# Nanobody mutations against a clostridial ATP synthase delta/epsilon subunit

The target is the ATP synthase F1 complex delta/epsilon subunit N-terminal domain-containing protein from Clostridia.

Target sequence: MKSFALKILTPERTAFDGIVECLTVTDVNGLVTVLSGHAPMVSVLAPGPLMLLADGKKHIGQTSAGLLHVTREETAVIVDSFEWDAEPKE

Starting nanobody (numbered sequentially along the chain, not by an antibody scheme): QVQLVESGGGLVQAGGSLRLSCAVSGRTSSIDAVGWFRQAPGKEREFVATILWDYGVTLYADSVKGRFTISRDTAKNMVFLQMNSLKIEDTALYYCAVPVGLVIFHHGSPSNFDYWGQGTQVTVSS

Structure prediction before any mutation:
């Protein structure tokens, strides 16, 4: 499974900067999954869940509206706010 | 080349349950996800649920959250859709599908899925 670089950016901070196996976010047309970052695109994000898989571990958070910017080198989630969900106990 | 065969459809009373199966064969090592879609008469095909193959991560349409559960058996190359608390509105032809060769796909977009089964009919009566 290929991986790619991901940044999650807000005006106050870089909420995530690392290598992931997949990213699922909410765009204005529904849920979209990115498996590698080699196809350039821009998508408008709606408020909703974000999931990423890093080193085999699932991480879930919530985004505001924003942008998804996919390039050959990296993927950027650029949003007004972002918060990680509480980790599941099991 | 990937082949998909759905089974488990049938007639069920509202409030009842059915379990659909999707057998995946062919070049299964290239599969990243398996999705379930449905199409009611006179309507467009709509997204139901997706499971990411290697990681088991599940995604659901809002209309089925809490009632439907997608799961997989990687040893048997099978995907399942457990449908509980069925409603008349769930009546449709149910398809499983896989995207192949896409690095970005929308779960709700049938055009993002390359291989489709022939469908299994689910009919919910009052």

All structures and binding effects here came from computation, not from measurement.

## 1. H107F and G108Y

Modeling suggested that, upon H107F and G108Y in CDR3, the binder lost affinity for the target, so the starting design remained the current lead. H107 had shared a backbone hydrogen bond with the target's L31, rested against L31, V32 and T33, and hydrogen-bonded to T33. G108 had only grazed L31. The mutant could not be placed reliably on the target. Phenylalanine lacks histidine's hydrogen-bonding nitrogens, and tyrosine needs far more room than glycine, so either could have been responsible.

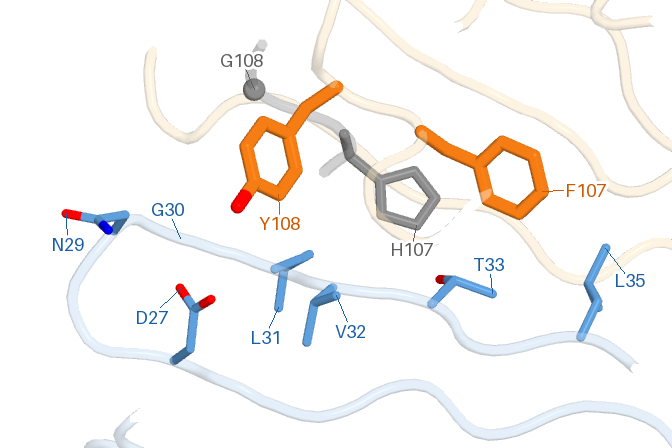
H107F and G108Y near target residues L31, V32 and T33, with old side chains in gray, new ones in orange and target residues in blue. Each close-up shows one of several predicted models, with close polar atoms joined by dashes; some don't hold up in repeat predictions, and the text doesn't count them.

## 2. Y55F

Y55F in the binder's CDR2 was likely on par with the current lead and was not carried forward. The tyrosine had lain against the target's M1, E21 and L53. Phenylalanine kept those contacts and also touched C22. Since the two residues differ only by a hydroxyl, I would infer that the ring did the useful work on this partly hydrophobic patch.

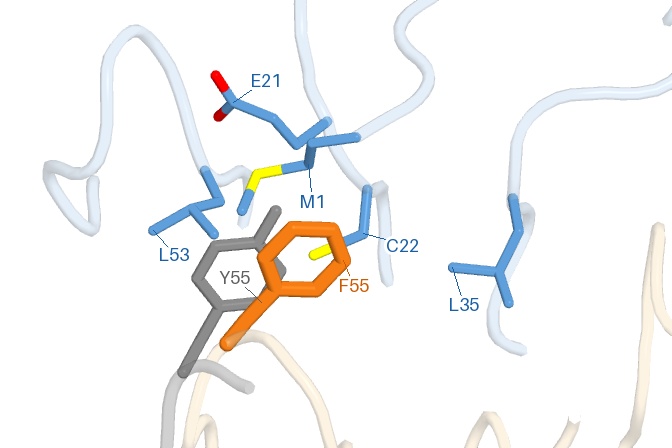
Y55F with target residues M1, E21, C22 and L53.

## 3. G108L

Under G108L alone, predicted binding was worse, and the mutation was dropped. The CDR3 glycine had made only glancing contact with the target's L31, yet the leucine mutant had no dependable binding geometry. Glycine can adopt backbone angles that other residues tolerate poorly, so it may have helped the loop turn after H107. That would also fit mutant 1, which put another bulky residue here.

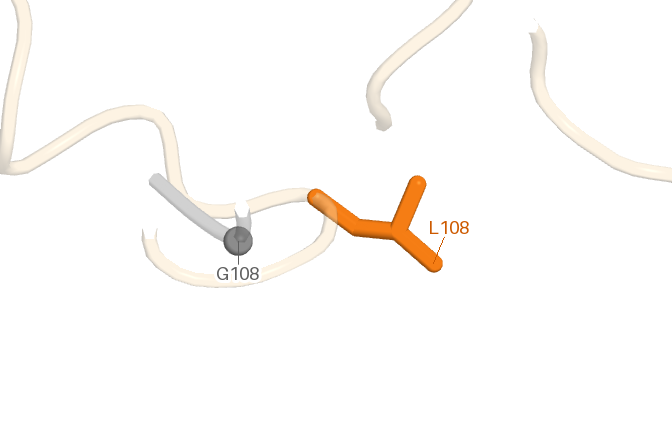
G108L, with no target residue near enough to be drawn.

## 4. L102K

With L102K in CDR3, modeling suggested a large gain in affinity, and this mutant became the current lead. Leucine had just brushed the target's L35, and lysine did the same, so the contacts did not explain the result. A charged side chain may simply suit a position with so little target surface to cover, but that is a guess.

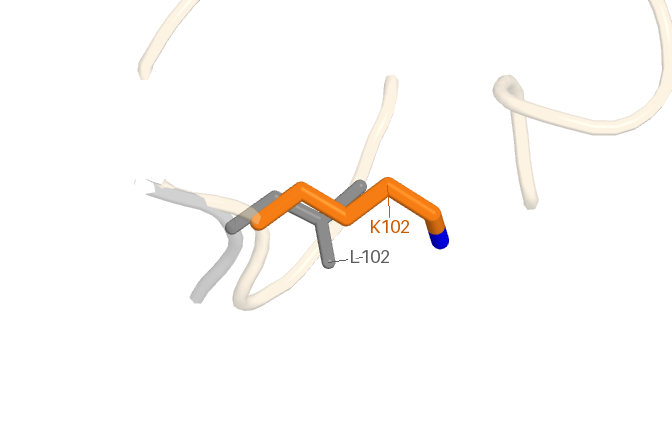
L102K, shown without target residues because none lies close enough.

## 5. V57M and H106V

V57M in CDR2 together with H106V in CDR3 likely made a much poorer binder than the current lead, and neither was kept. V57 had sat against the target's M51 and L53. H106 had hydrogen-bonded to D27 and also contacted N29 and V32. No trustworthy complex emerged for the mutant. Valine cannot donate a side-chain hydrogen bond to D27, while the longer methionine might have crowded the CDR2 contact. The two effects could not be separated.

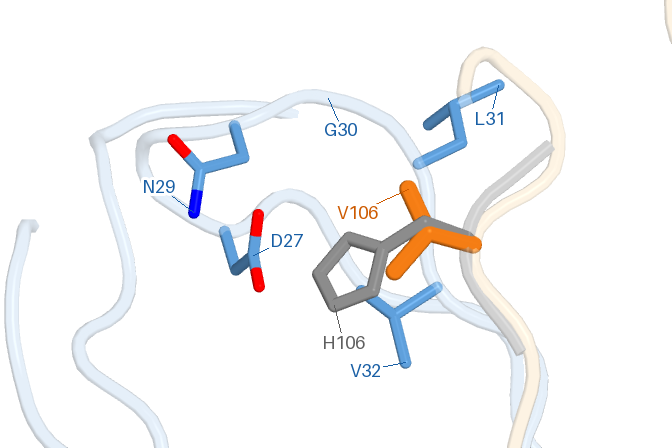
H106V beside target residues D27, N29 and V32.

## 6. F105L and H106R

Under the CDR3 mutations F105L and H106R, predicted binding was better, and both entered the current lead. Leucine preserved the backbone hydrogen bond from position 105 to the target's T33, though it gave up the packing that phenylalanine had made there. Arginine replaced histidine's hydrogen bond to D27 with a salt bridge, stayed against V32 and lost the N29 contact.

Histidine is mostly neutral at physiological pH, whereas arginine offers aspartate a full positive charge and several hydrogen-bond donors. That made the salt bridge a plausible source of the gain, although this pair did not isolate it.

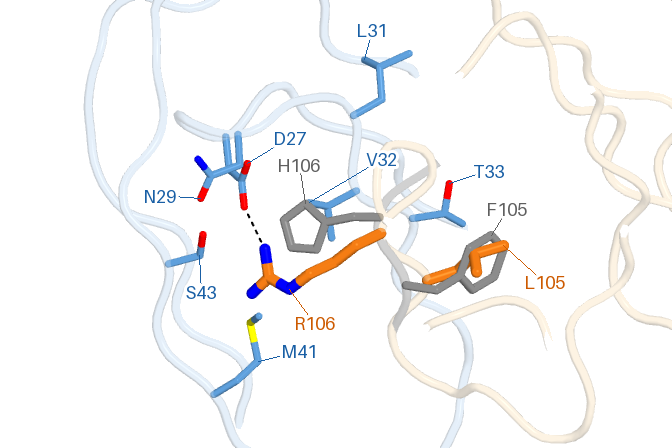
F105L and H106R with target residues D27, N29, V32 and T33.

## 7. Y55I

Upon Y55I, the modeled binder lost a great deal of affinity, and tyrosine was retained. In the current lead, Y55 contacted the target's M1, E21, C22 and L53. Isoleucine no longer reached E21, and over in CDR3, V103 lost contact with the target's G37. Given that phenylalanine had been tolerated, hydrophobicity alone seemed insufficient. A short, branched side chain probably could not cover the patch as a flat ring did.

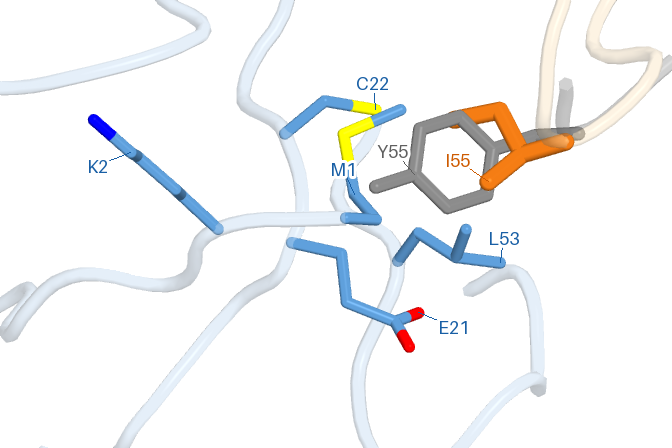
Y55I among target residues M1, E21, C22 and L53.

## 8. R106N and H107R

R106N with H107R in CDR3 was likely a far poorer binder than the current lead and was discarded. The pair replaced both the arginine that formed the salt bridge to the target's D27 and the histidine that engaged L31, V32 and T33. The mutant's position on the target was too uncertain to read contacts from. Asparagine is short and neutral, and moving the positive charge one residue along evidently did not compensate, perhaps because neighboring side chains in an extended segment point in opposite directions.

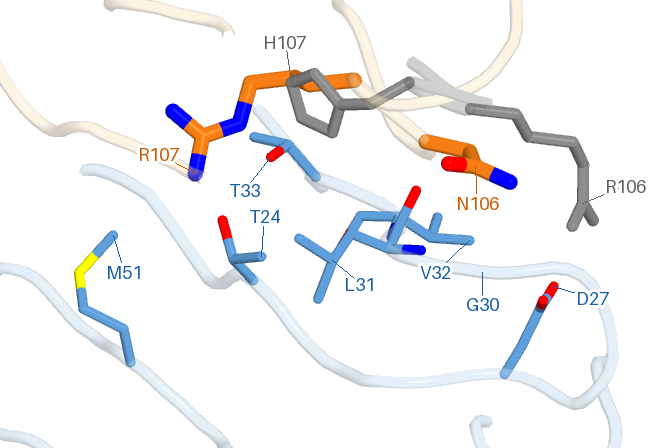
R106N and H107R superimposed on the earlier design's pose, with target residues D27, L31, V32 and T33.

## 9. I104T

Under I104T in CDR3, computed binding was much worse, so isoleucine stayed. I104 had nestled against the target's V34 and M41, both hydrophobic strand residues. Threonine touched M41 but lost V34. It is branched like isoleucine but smaller and polar, so it probably left this greasy site underfilled while bringing in a hydroxyl with no good partner.

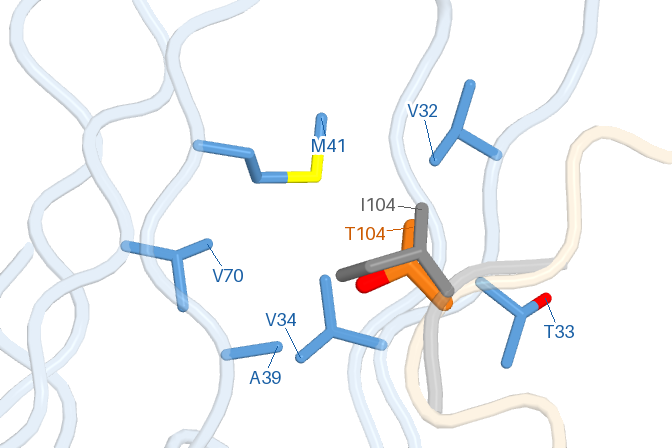
I104T with target residues V34, A39 and M41.

## 10. I104N

Modeling suggested that I104N also cost the binder much of its affinity, and it was not adopted. Like threonine, asparagine kept the target's M41 and lost V34. It added a hydrogen bond to the backbone of A39, and the binder's V103 picked up a contact with H38. These additions apparently could not replace the hydrophobic packing. A polar group must shed water to form an interface hydrogen bond, so the net benefit is often small.

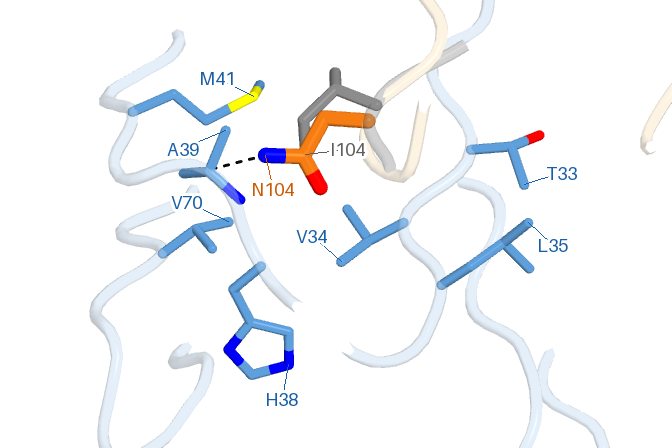
I104N near target residues V34, H38, A39 and M41.

## 11. Y55W

Y55W in CDR2 likely gave a much weaker binder than the current lead and was set aside. Tryptophan held on to the target's E21 and L53 but lost M1 and C22, and the binder's V103 again parted from G37. Being aromatic was therefore not enough. The larger double ring presumably sat differently on a patch that had accommodated tyrosine and phenylalanine.

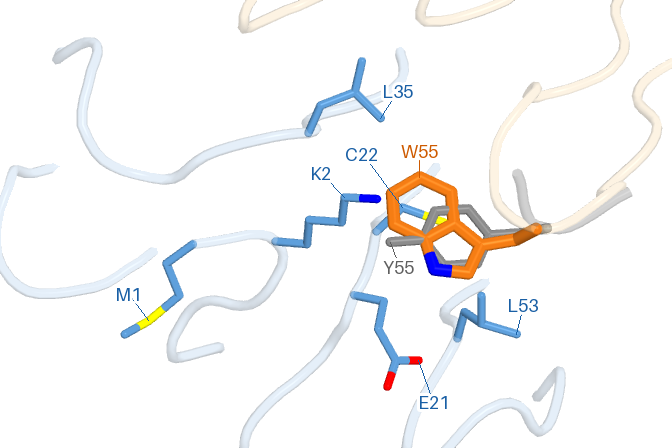
Y55W with target residues M1, E21, C22 and L53.

## 12. G56D and L105F

Under G56D in CDR2 and the reversion L105F in CDR3, predicted binding was worse, and the current lead stood. G56 had had no consistent target contact, whereas the aspartate made a hydrogen bond involving backbone with the target's K58. Phenylalanine kept the backbone bond to T33 and restored packing against it. Elsewhere, the binder's R106 gained a hydrogen bond to S43, and V103 traded A39 for L35.

These mostly added contacts did not account for the decline. Replacing glycine might have strained CDR2, or leucine might have suited position 105 better, but neither idea was tested alone.

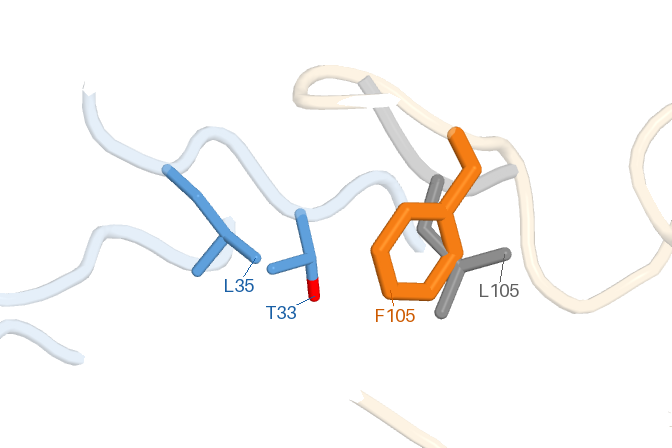
L105F next to target residues T33 and L35.

## 13. D32E and R106K

Upon D32E in CDR1 and R106K in CDR3, the binder's predicted affinity fell sharply, and both were rejected. Glutamate at 32 leaned on the target's L35 just as aspartate had. Lysine at 106, however, lost the D27 salt bridge and only skimmed L31 and V32. That made R106K the likelier cause, though D32E could not be cleared. Lysine has the same charge as arginine but is shorter and lacks its flat guanidinium group, which may have been needed to engage D27.

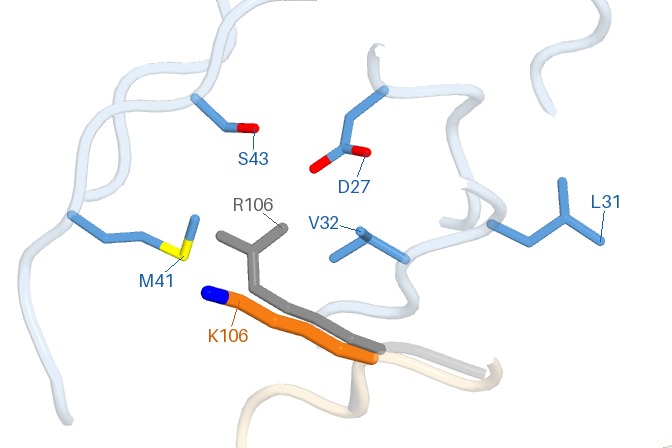
R106K with target residues D27, L31 and V32.

## 14. Y55K

Y55K in CDR2 was likely a poorer binder than the current lead and was not kept. Lysine remained against the target's M1 and L53 but lost E21 and C22. Although E21 is acidic, no salt bridge formed. The predicted penalty was milder than with isoleucine or tryptophan, possibly because a flexible chain could adapt, but it still did not match a six-membered ring.

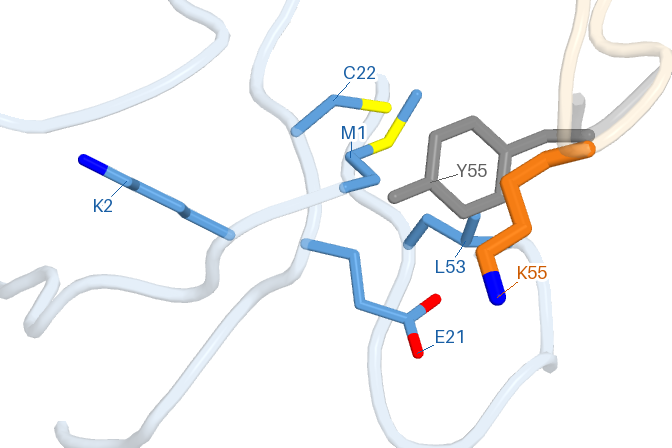
Y55K alongside target residues M1, E21, C22 and L53.

## 15. R106S

Under R106S alone, modeled binding was far worse, so arginine stayed in CDR3. Serine lost the salt bridge to the target's D27 and the close contact with V32, leaving only a faint touch on L31 and V32. This single mutation gave the clearest evidence that R106 mattered. Serine presumably had neither the reach nor the charge, which fit the earlier mutants carrying valine or asparagine here.

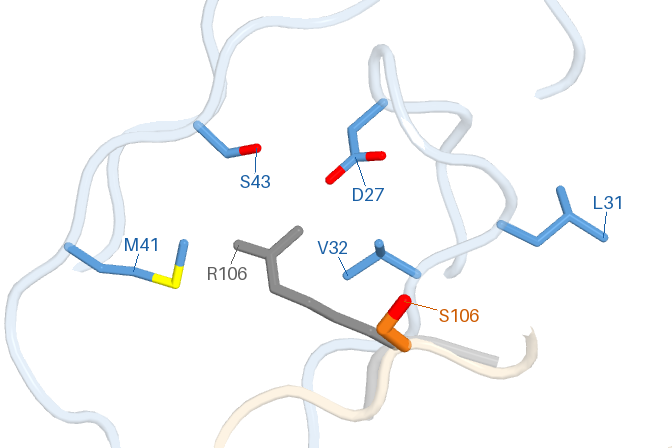
R106S near target residues D27, L31 and V32.

## 16. P99I

Modeling suggested that, upon P99I in CDR3, the binder gained affinity, and this mutant became the current lead. Neither proline nor isoleucine made lasting contact with the target. The changes appeared further along the loop, where V103 now pressed against the target's L35, and L105 against T33 and L35. Proline restricts the backbone, so replacing it may have let the loop settle more snugly. Isoleucine could also have supported the loop from within.

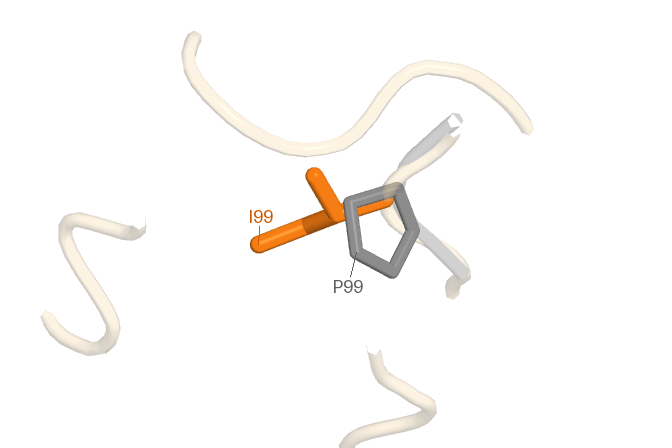
P99I, with no target residue within drawing distance.

## 17. I104T

I104T, this time in the P99I background, was again likely a far poorer binder than the current lead and was dropped. Isoleucine had contacted the target's V34, A39 and M41. Threonine lost all of these and instead touched and hydrogen-bonded to H38. The binder's V103 gained H38 and R106 gained V32, while L52 lost T33. As with asparagine, a new hydrogen bond seemed a poor exchange for filling the hydrophobic site.

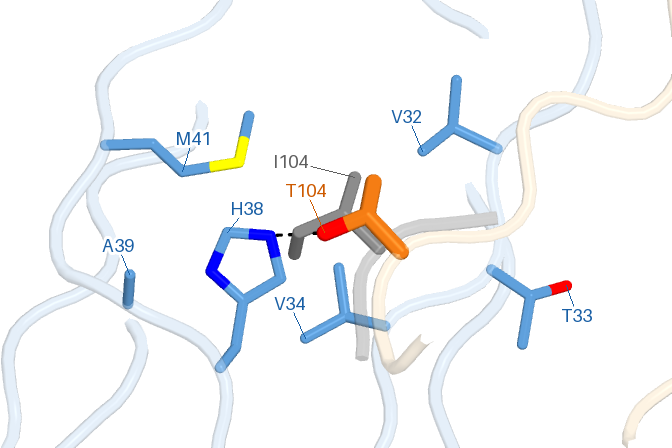
I104T with target residues V34, H38, A39 and M41.

## 18. L52I

Under L52I in CDR2, predicted binding was essentially unaffected, and the current lead kept its leucine. Both side chains rested on the target's T33, although the binder's Y55 lost a contact with L35 in the mutant. The two residues have the same size and similar hydrophobicity, and this position appeared indifferent to where the side chain branched.

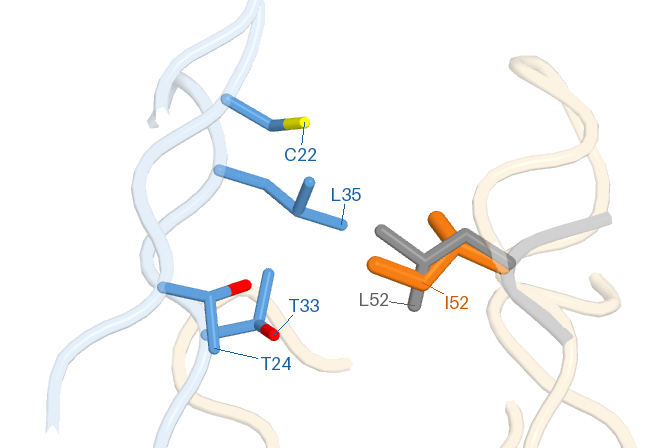
L52I beside target residues T33 and L35.

## 19. L105F and H107R

With L105F and H107R in CDR3, modeling suggested a large loss of affinity, and neither was carried forward. Phenylalanine reproduced leucine's backbone bond to the target's T33 and its contacts with T33 and L35. Arginine hydrogen-bonded to T24 and T33, but lost histidine's backbone bond to L31 and its packing against L31 and V32.

The changes spread through the interface. The binder's V57 lost M51 and L59 moved from T24 to L31, while L52 gained C22 and I104 gained V70. I would suspect that the long arginine disturbed the backbone pairing, but L105F had also appeared in an earlier mutant predicted to bind worse and may have contributed.

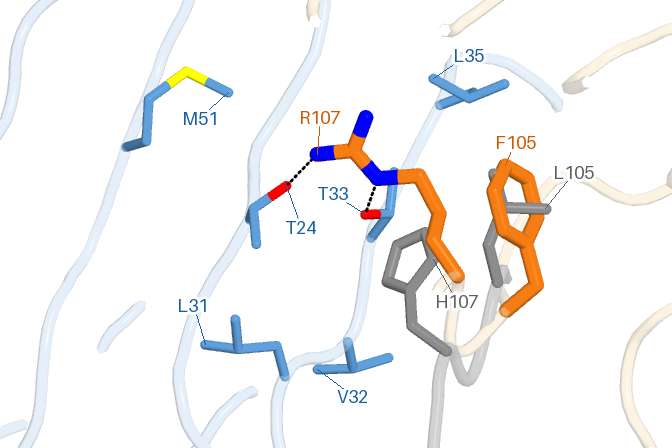
L105F and H107R with target residues T24, L31, V32, T33 and L35.

## The final design and what the target wants

The best design overall was mutant 16, carrying P99I, L102K, F105L and H106R. It was predicted to bind far better than the start, with a confidently modeled interface.

Final sequence: QVQLVESGGGLVQAGGSLRLSCAVSGRTSSIDAVGWFRQAPGKEREFVATILWDYGVTLYADSVKGRFTISRDTAKNMVFLQMNSLKIEDTALYYCAVIVGKVILRHGSPSNFDYWGQGTQVTVSS

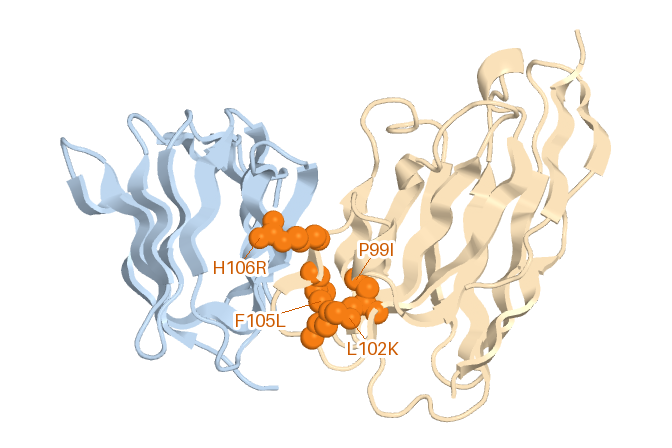
The whole final complex, with the target in pale blue, the binder in pale orange and side chains that differ from the start as orange spheres.

The predictions favored a CDR3 running alongside the target's L31 to L35 segment, with backbone hydrogen bonds from the binder's V103 to L35, L105 to T33 and H107 to L31. Along that stretch, they favored hydrophobic isoleucine at 104 against V34, A39 and M41, and arginine at 106 for the salt bridge to D27. Leucine at 105 and histidine at 107 were the preferred choices, though both were only ever changed in pairs. Around these contacts, the models preferred isoleucine to proline at 99, lysine to leucine at 102, and glycine at 108.

In CDR2, the predictions favored tyrosine or phenylalanine at 55 against the target's M1, E21 and L53, and accepted leucine or isoleucine at 52 against T33. The binder's V57, L59 and D32 completed the interface at M51, T24 and L35, respectively, but their preferences were not established.

The models argued against polar residues at 104, bulk at 108, isoleucine, tryptophan or lysine at 55, and mutations that broke the D27 salt bridge or the backbone pairing. Extra hydrogen bonds did not rescue predicted binding when those core contacts were lost.